# Nanobody mutations against an HPt domain-containing protein

The target is an HPt domain-containing protein from Gammaproteobacteria.

Target sequence: MNTLPARSRSSALFDANRLPQELESDEQALLQSLHEHYQSHISAIILALQKAINIDQNLAGAASLAHSVRASSISIGARRVAELMAELETHSERGDSQTCQQLLAQLEEAWPATCQAMREALM

Starting nanobody, numbered sequentially: QVQLVESGGGLVQPGGSLRLSCVDSRSDFDALMKNWYRQAPGKERELVAALLLFGPTYYADSVKGRFTISRDNAKNTVYLQMRDLKPEDTAVYYCNLIIVGDRVTRPWGQGTQVTVSS

This is the structural model for those sequences.
């Protein structure tokens, strides 16, 4: 069960207060398209992480996957995803399979809420 | 603080080519989009091309197939390669960035003039 307050959880997931302001209509449409593209990409990365960690025992592959999306998650404001990917990268490099499984479960829990927070902030 | 300097404009004949450059003085720059705009006399500034985070590009219909946006991260530079230029492309061209957490109006640089005339 989540122990964080709902408002605190939302801010930790996605920093809506940092969205750009005063965008023209075509810039706003591109921003929405960018967030949709990010969500599709991270969803695919999570599936690949599930396979690498839970099925293939390929922690080198898991580290590479987590690394590939850290910077973009920071840039887009997906704070919790960025934190979890950084931890996944570190523990995958160390070969700590049990911790990687726990971090993946946390990522799977946080991801739908992150997507919802993004949709609400962009409306 | 963001400092963007546009260059590469000039006078060119119809059908000619130019490459515009936009240098960002910061080396560790995070941007959601890196954009080129243009403003012809008496017209509103319009978005011409965008390079989005993760690599996708956007082009206005009037330039699609003729213009290409790209970047060189080692030089902190965004390019606009313009080919098959037309008199309608005559404008001052500006670059600008859309950044997470940018709460200040986005200052425009001086731009670079592109003039296409026979």
């Amino acid at each position: 069960m989540n122990t964080l307050p709902a408002r605190s959880r939302s801010s930790a997931l996605f920093d809506a207060n940092r969205l750009p302001q005063e965008l023209e209509s075509d810039e706003q449409a591109l921003l929405q398209s960018l967030h949709e593209h990010y969500q599709s990409h991270i969803s695919a990365i999570i599936l690949a992480l599930q396979k690498a960690i839970n099925i293939d025992q390929n922690l080198a592959g898991a580290a590479s996957l987590a690394h590939s999306v850290r910077a973009s998650s920071i840039s887009i404001g997906a704070r919790r995803v960025a934190e979890l990917m950084a931890e996944l990268e570190t523990h995958s490099e160390r070969g700590d399979s049990q911790t990687c499984q726990q971090l993946l479960a946390q990522l799977e829990e946080a991801w739908p809420a992150t997507c919802q927070a993004m949709r609400e902030a962009l409306m | 603080q963001v400092q963007l300097v546009e260059s590469g404009g000039g006078l060119v004949q119809p059908g000619g080519s130019l490459r515009l450059s936009c240098v960002d003085s910061r080396s560790d720059f995070d941007a959601l989009m890196k954009n080129w705009y243009r403003q012809a006399p008496g017209k509103e500034r319009e978005l011409v091309a965008a390079l989005l985070l993760f690599g996708p590009t956007y082009y206005a219909d009037s330039v699609k197939g003729r213009f290409t946006i790209s970047r060189d991260n080692a030089k902190n530079t965004v390019y606009l390669q313009m080919r098959d230029l037309k008199p309608e492309d005559t404008a001052v061209y500006y670059c600008n960035l859309i950044i997470v957490g940018d709460r200040v109006t986005r200052p425009w640089g001086q731009g670079t003039q592109v003039t296409v005339s026979s």

All structures and effects here come from computational modelling, and none is measured in an experiment.

## Ile98→Trp and Arg103→Thr

Q: How does a design with Ile98→Trp and Arg103→Thr in CDR3 compare with the start?

A: It scores far below it. Ile98 packs against the target's Pro20, Leu23 and Glu27, while Arg103 only grazes Gln21. The variant has no reliable modelled pose. Tryptophan may be too bulky, but the mutations cannot be judged separately.

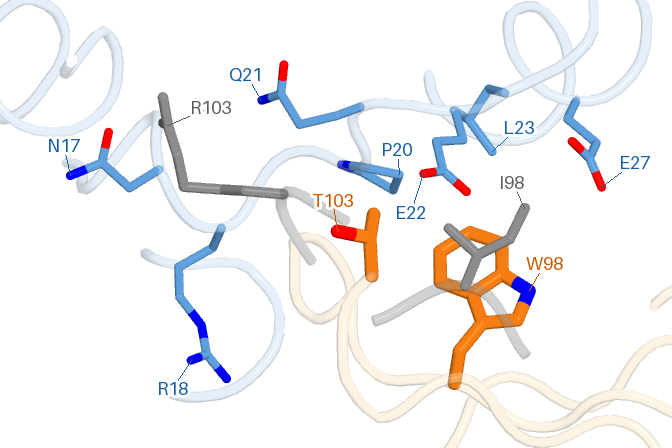
Ile98→Trp and Arg103→Thr near target Pro20, Gln21 and Leu23, with old side chains gray, new ones orange and target residues blue. These views use one predicted model apiece and draw its polar contacts as dashes; the text goes by what most predictions agree on, which may be fewer bonds.

## Val100→Ile

Q: What does Val100→Ile in CDR3 do?

A: Predicted affinity is essentially unchanged, so the starting design remains the current lead. Isoleucine keeps valine's contacts with the target's Arg18 and Ser75 and also reaches Ile76, to no evident benefit.

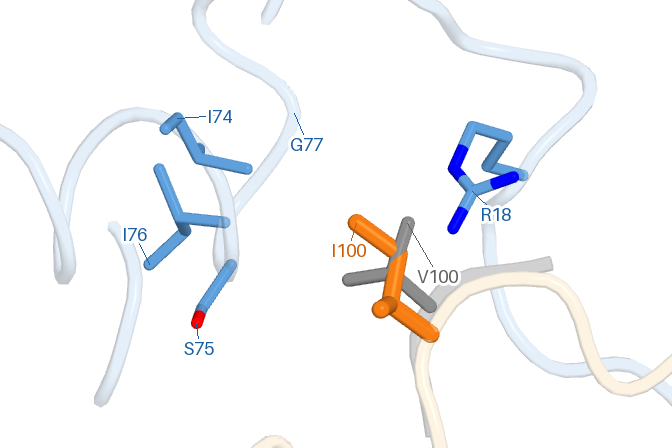
Val100→Ile beside target Arg18, Ser75 and Ile76.

## Arg106→Lys

Q: How does Arg106→Lys in CDR3 fare?

A: It scores level with the current lead and is not kept. Arginine has no stable contact here, and lysine merely brushes the target's Glu22 while preserving the positive charge.

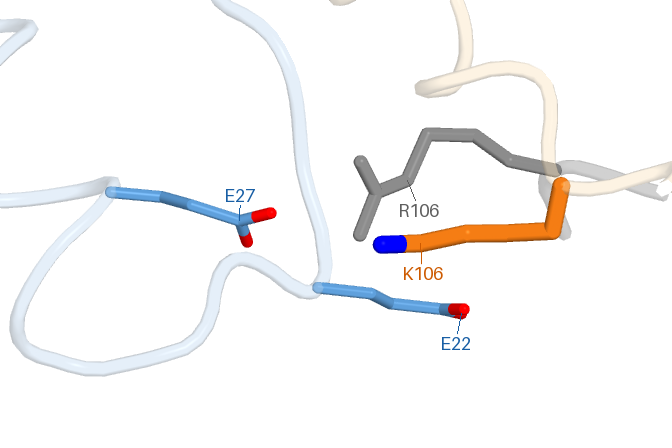
Arg106→Lys with target Glu22 and Glu27.

## Leu52→Ala

Q: What follows from Leu52→Ala in CDR2?

A: The predicted effect is negative. Leucine rests against the target's Leu34, which alanine hardly reaches. The binder's Ala50 gains contact with Leu30, but its Tyr37 stops packing against Glu27. This hydrophobic patch probably needs the longer side chain.

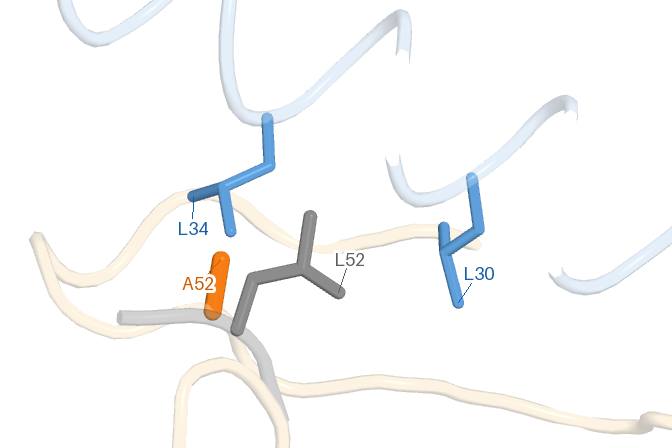
Leu52→Ala with target Leu30 and Leu34.

## Leu32→Gln and Phe54→His

Q: What happens with Leu32→Gln in CDR1 and Phe54→His in CDR2?

A: The design comes out far behind in the prediction. Leu32 covers the target's Pro20 and Leu34, and Phe54 lies against Leu34, His37, Tyr38 and Ser72. Both become more polar, and the model finds no dependable pose. Either mutation, or their combination, could be responsible.

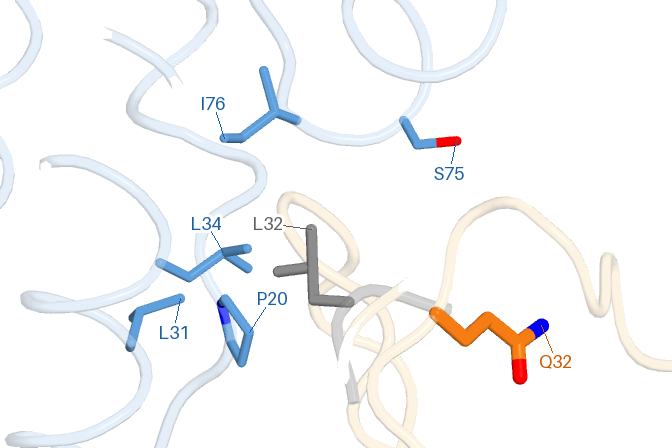
Leu32→Gln, overlaid on the earlier pose, near target Pro20, Leu34 and Ser75.

## Val100→Ala

Q: What is the effect of Val100→Ala in CDR3?

A: It is predicted to strengthen binding, and this design becomes the current lead. Alanine touches the target's Arg18 and Ser75 more lightly than valine. However, the binder's Asp30 gains a hydrogen bond to Ser75, and its Phe54 reaches His41. A small side chain may let the neighboring loops settle better, which would also fit isoleucine bringing no gain.

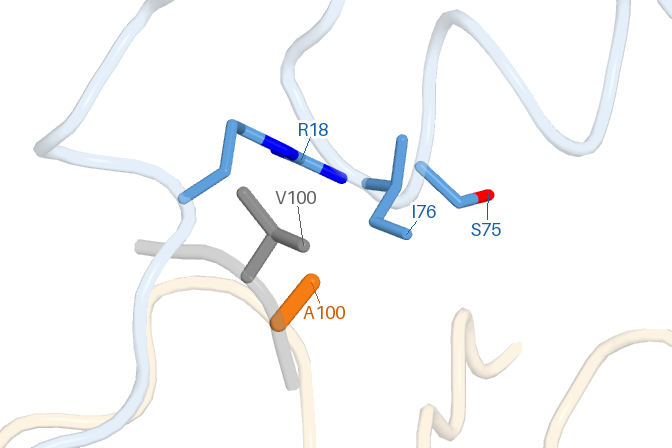
Val100→Ala beside target Arg18, Ser75 and Ile76.

## Val104→Pro and Arg106→Lys

Q: How do Val104→Pro and Arg106→Lys in CDR3 fare together?

A: They score far below the current lead. Val104 only skims the target's Glu22 and Arg106 has no lasting contact, yet the variant yields no trustworthy pose. Lysine alone was neutral in the starting design, so suspicion falls on proline, which restricts the backbone and lacks an amide hydrogen.

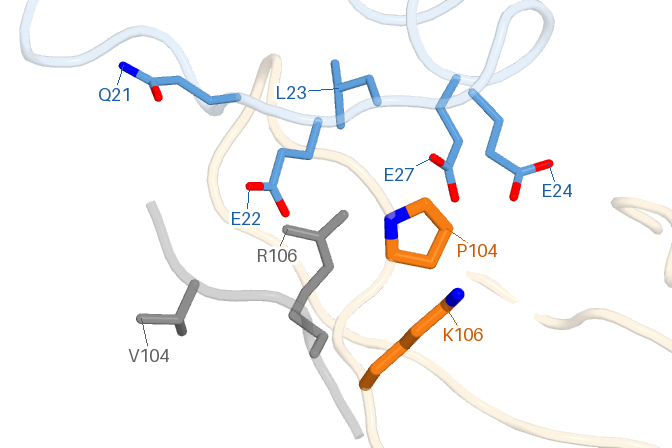
Val104→Pro and Arg106→Lys, overlaid on the earlier pose, near target Gln21, Glu22 and Glu27.

## Gly101→Leu and Asp102→Gly

Q: What do Gly101→Leu and Asp102→Gly in CDR3 do?

A: Predicted affinity decreases. Gly101's backbone hydrogen bond to the target's Arg18 gives way to leucine packing, while position 102 still makes only faint contacts. The binder's Arg106 gains a salt bridge to Glu27, but its Asp30 loses one to Arg18. Losing both polar links to Arg18 plausibly outweighs the gains.

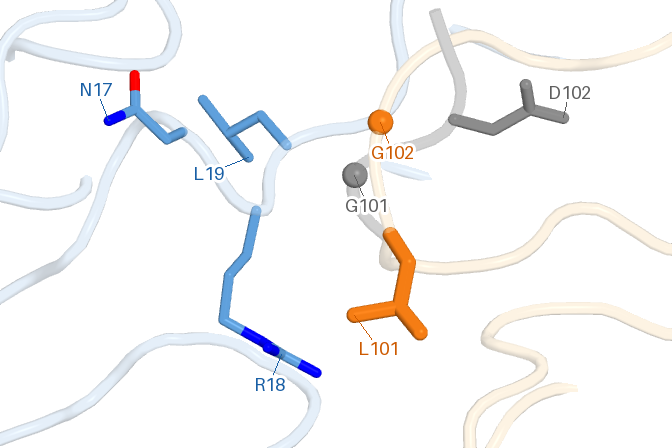
Gly101→Leu and Asp102→Gly near target Asn17, Arg18 and Leu19.

## Ile98→Leu

Q: How does Ile98→Leu in CDR3 compare with the current lead?

A: It comes out behind in the prediction. Both isomers pack against the target's Pro20 and Leu23, and the binder's Arg106 even gains a salt bridge to Glu27. The contacts do not explain the result, though isoleucine's branching may fit better.

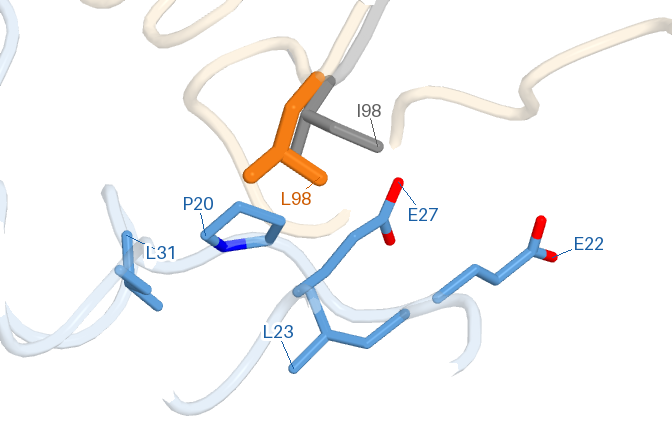
Ile98→Leu among target Pro20, Leu23 and Glu27.

## Leu32→Phe and Leu52→His

Q: What comes of Leu32→Phe in CDR1 with Leu52→His in CDR2?

A: The predicted effect is strongly negative. Phe32 keeps the target's Pro20 and Leu34 but trades Ser75 for Leu31, and His52 puts a polar ring where leucine met Leu34. The binder's Ile98 and Ala100 gain packing, but its Asp30 loses the hydrogen bond to Ser75 and its Phe54 leaves His41. The rings may disturb the fit around Leu34.

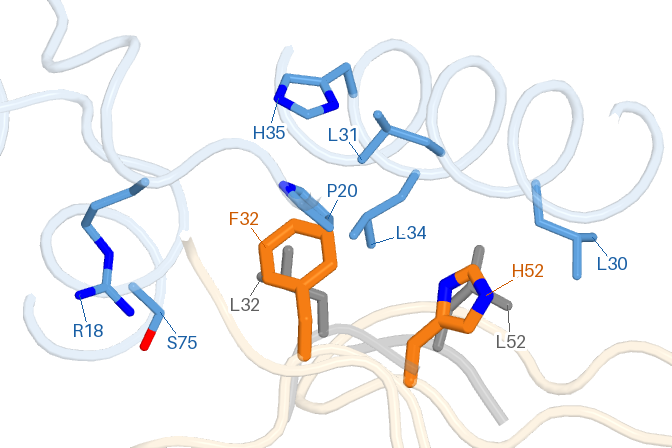
Leu32→Phe and Leu52→His around target Pro20, Leu31 and Leu34.

## Leu53→Ala

Q: What does Leu53→Ala in CDR2 change?

A: It is predicted to weaken binding greatly. Leucine packs against the target's Leu34 and Ser72, whereas alanine meets Ala71 instead. The binder shifts, and its Asp30 loses both the salt bridge to Arg18 and the hydrogen bond to Ser75. Leu53 therefore appears to anchor the pose.

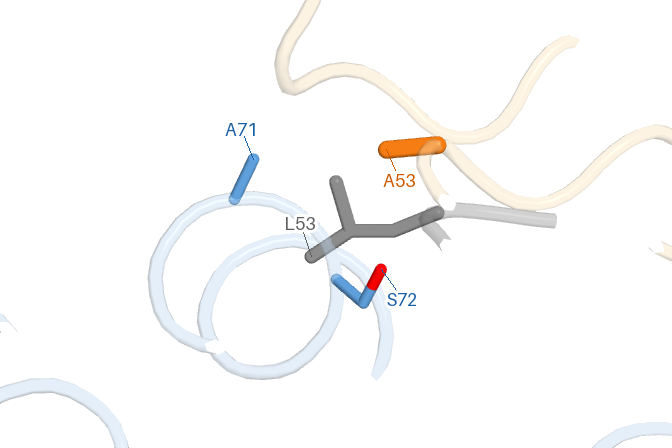
Leu53→Ala near target Ala71 and Ser72, with the old binder overlaid on the new pose.

## Leu32→Ile and Pro56→Arg

Q: How does a design with Leu32→Ile in CDR1 and Pro56→Arg in CDR2 score?

A: It scores far below the current lead. Position 32 exchanges the target's Pro20 for Leu31, arginine retains proline's contact with His37, and the binder's Leu47 loses Leu30. Poorer packing or a less rigid CDR2 could be the cause.

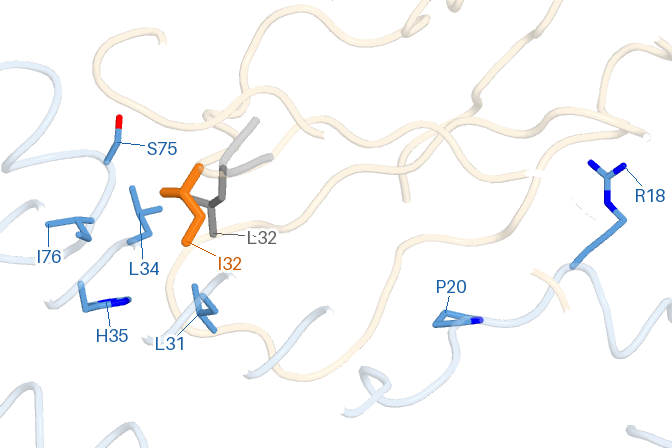
Leu32→Ile near target Pro20, Leu31 and Leu34.

## Ile98→Phe and Arg103→Tyr

Q: What results from Ile98→Phe and Arg103→Tyr in CDR3?

A: Predicted affinity decreases sharply. Ile98 sits against the target's Pro20 and Leu23, and Arg103 brushes Gln21 and Glu22, but the variant cannot be placed with confidence. Every replacement of Ile98 has lost ground, suggesting a shape-sensitive site, although both aromatic ones also remove Arg103.

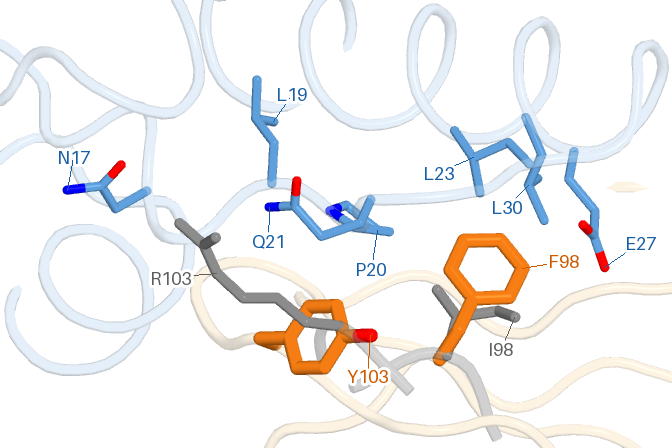
Ile98→Phe and Arg103→Tyr near target Pro20, Gln21 and Leu23.

## Ala31→Val and Asp102→Ala

Q: What do Ala31→Val in CDR1 and Asp102→Ala in CDR3 do?

A: The design comes out ahead in the prediction and becomes the current lead. Position 31 makes no stable contact either way. Asp102 only grazes the target's Pro20 and Gln21, whereas Ala102 and the binder's Val104 both form backbone hydrogen bonds with Gln21. The binder's Arg103 now packs against Glu22, and its Arg106 hydrogen-bonds to that residue's backbone. Removing a negative charge near this acidic loop may help, though neither mutation is tested alone.

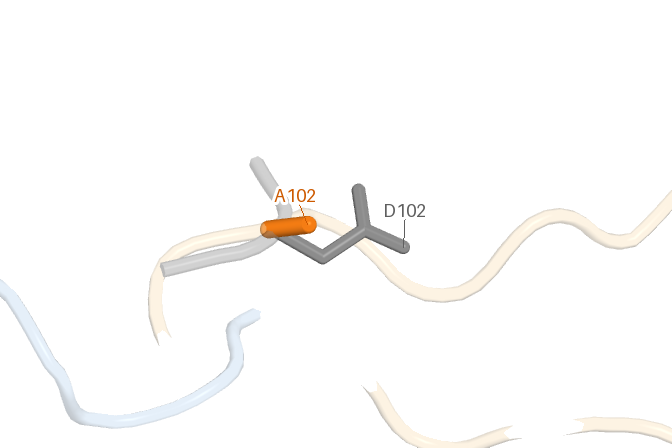
Asp102→Ala, with no target residue close enough to be drawn.

## Leu32→Gln and Phe54→Leu

Q: What happens with Leu32→Gln in CDR1 and Phe54→Leu in CDR2?

A: Predicted affinity increases, and both mutations are kept. Gln32 preserves packing against the target's Pro20 and Leu34 and adds hydrogen bonds to Ser75's side chain and backbone. Leu54 retains Tyr38 and Ser72, exchanging Leu34 and Ile76 for His37 and His41. The earlier setback with Gln32 may thus reflect His54, although the rest of the binder has also changed.

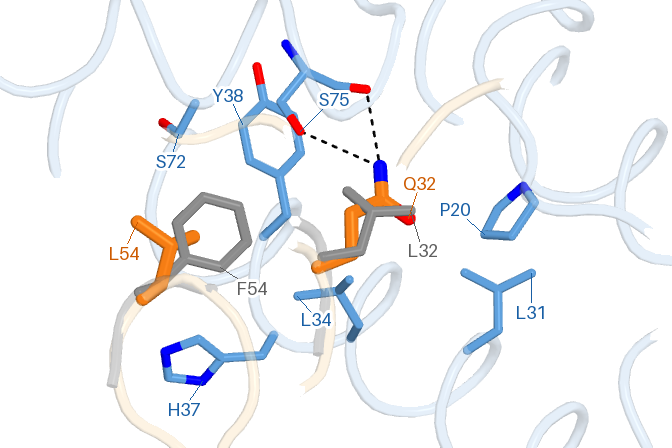
Leu32→Gln and Phe54→Leu with target Pro20, Leu34, His37, Tyr38 and Ser75.

## What this target wants from a binder

The best design carries Ala31→Val, Leu32→Gln, Phe54→Leu, Val100→Ala and Asp102→Ala, and scores far above the start.

Final nanobody: QVQLVESGGGLVQPGGSLRLSCVDSRSDFDVQMKNWYRQAPGKERELVAALLLLGPTYYADSVKGRFTISRDNAKNTVYLQMRDLKPEDTAVYYCNLIIAGARVTRPWGQGTQVTVSS

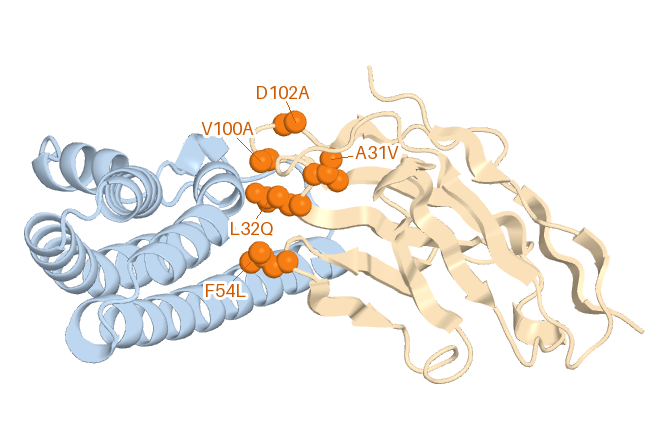
The final complex, with the target pale blue, the binder pale orange and the mutated side chains as orange spheres.

The predictions favor hydrophobic cover for the target's helices. The binder's Met33, Leu47, Leu52, Leu53 and Tyr58 cover the patch formed by Leu30, Leu31 and Leu34, while its Leu54 lies against His37, Tyr38 and His41. Binder Gln32, paired with Leu54, combines packing with hydrogen bonds to the target's Ser75, and Asp30 forms a salt bridge with Arg18.

In CDR3, they favor Ile98 against the target's Pro20 and Leu23, and small residues at 100 to 102. Backbone hydrogen bonds link this loop to the target's Arg18 and Gln21, while binder Arg103 and Arg106 complement the acidic Glu22, Glu24 and Glu27.

They disfavor shortening Leu52 or Leu53 to alanine and replacing Ile98. Evidence from paired mutations, which is less certain, also cautions against phenylalanine or isoleucine at 32, histidine at 52 or 54, arginine at 56, leucine at 101 and proline at 104.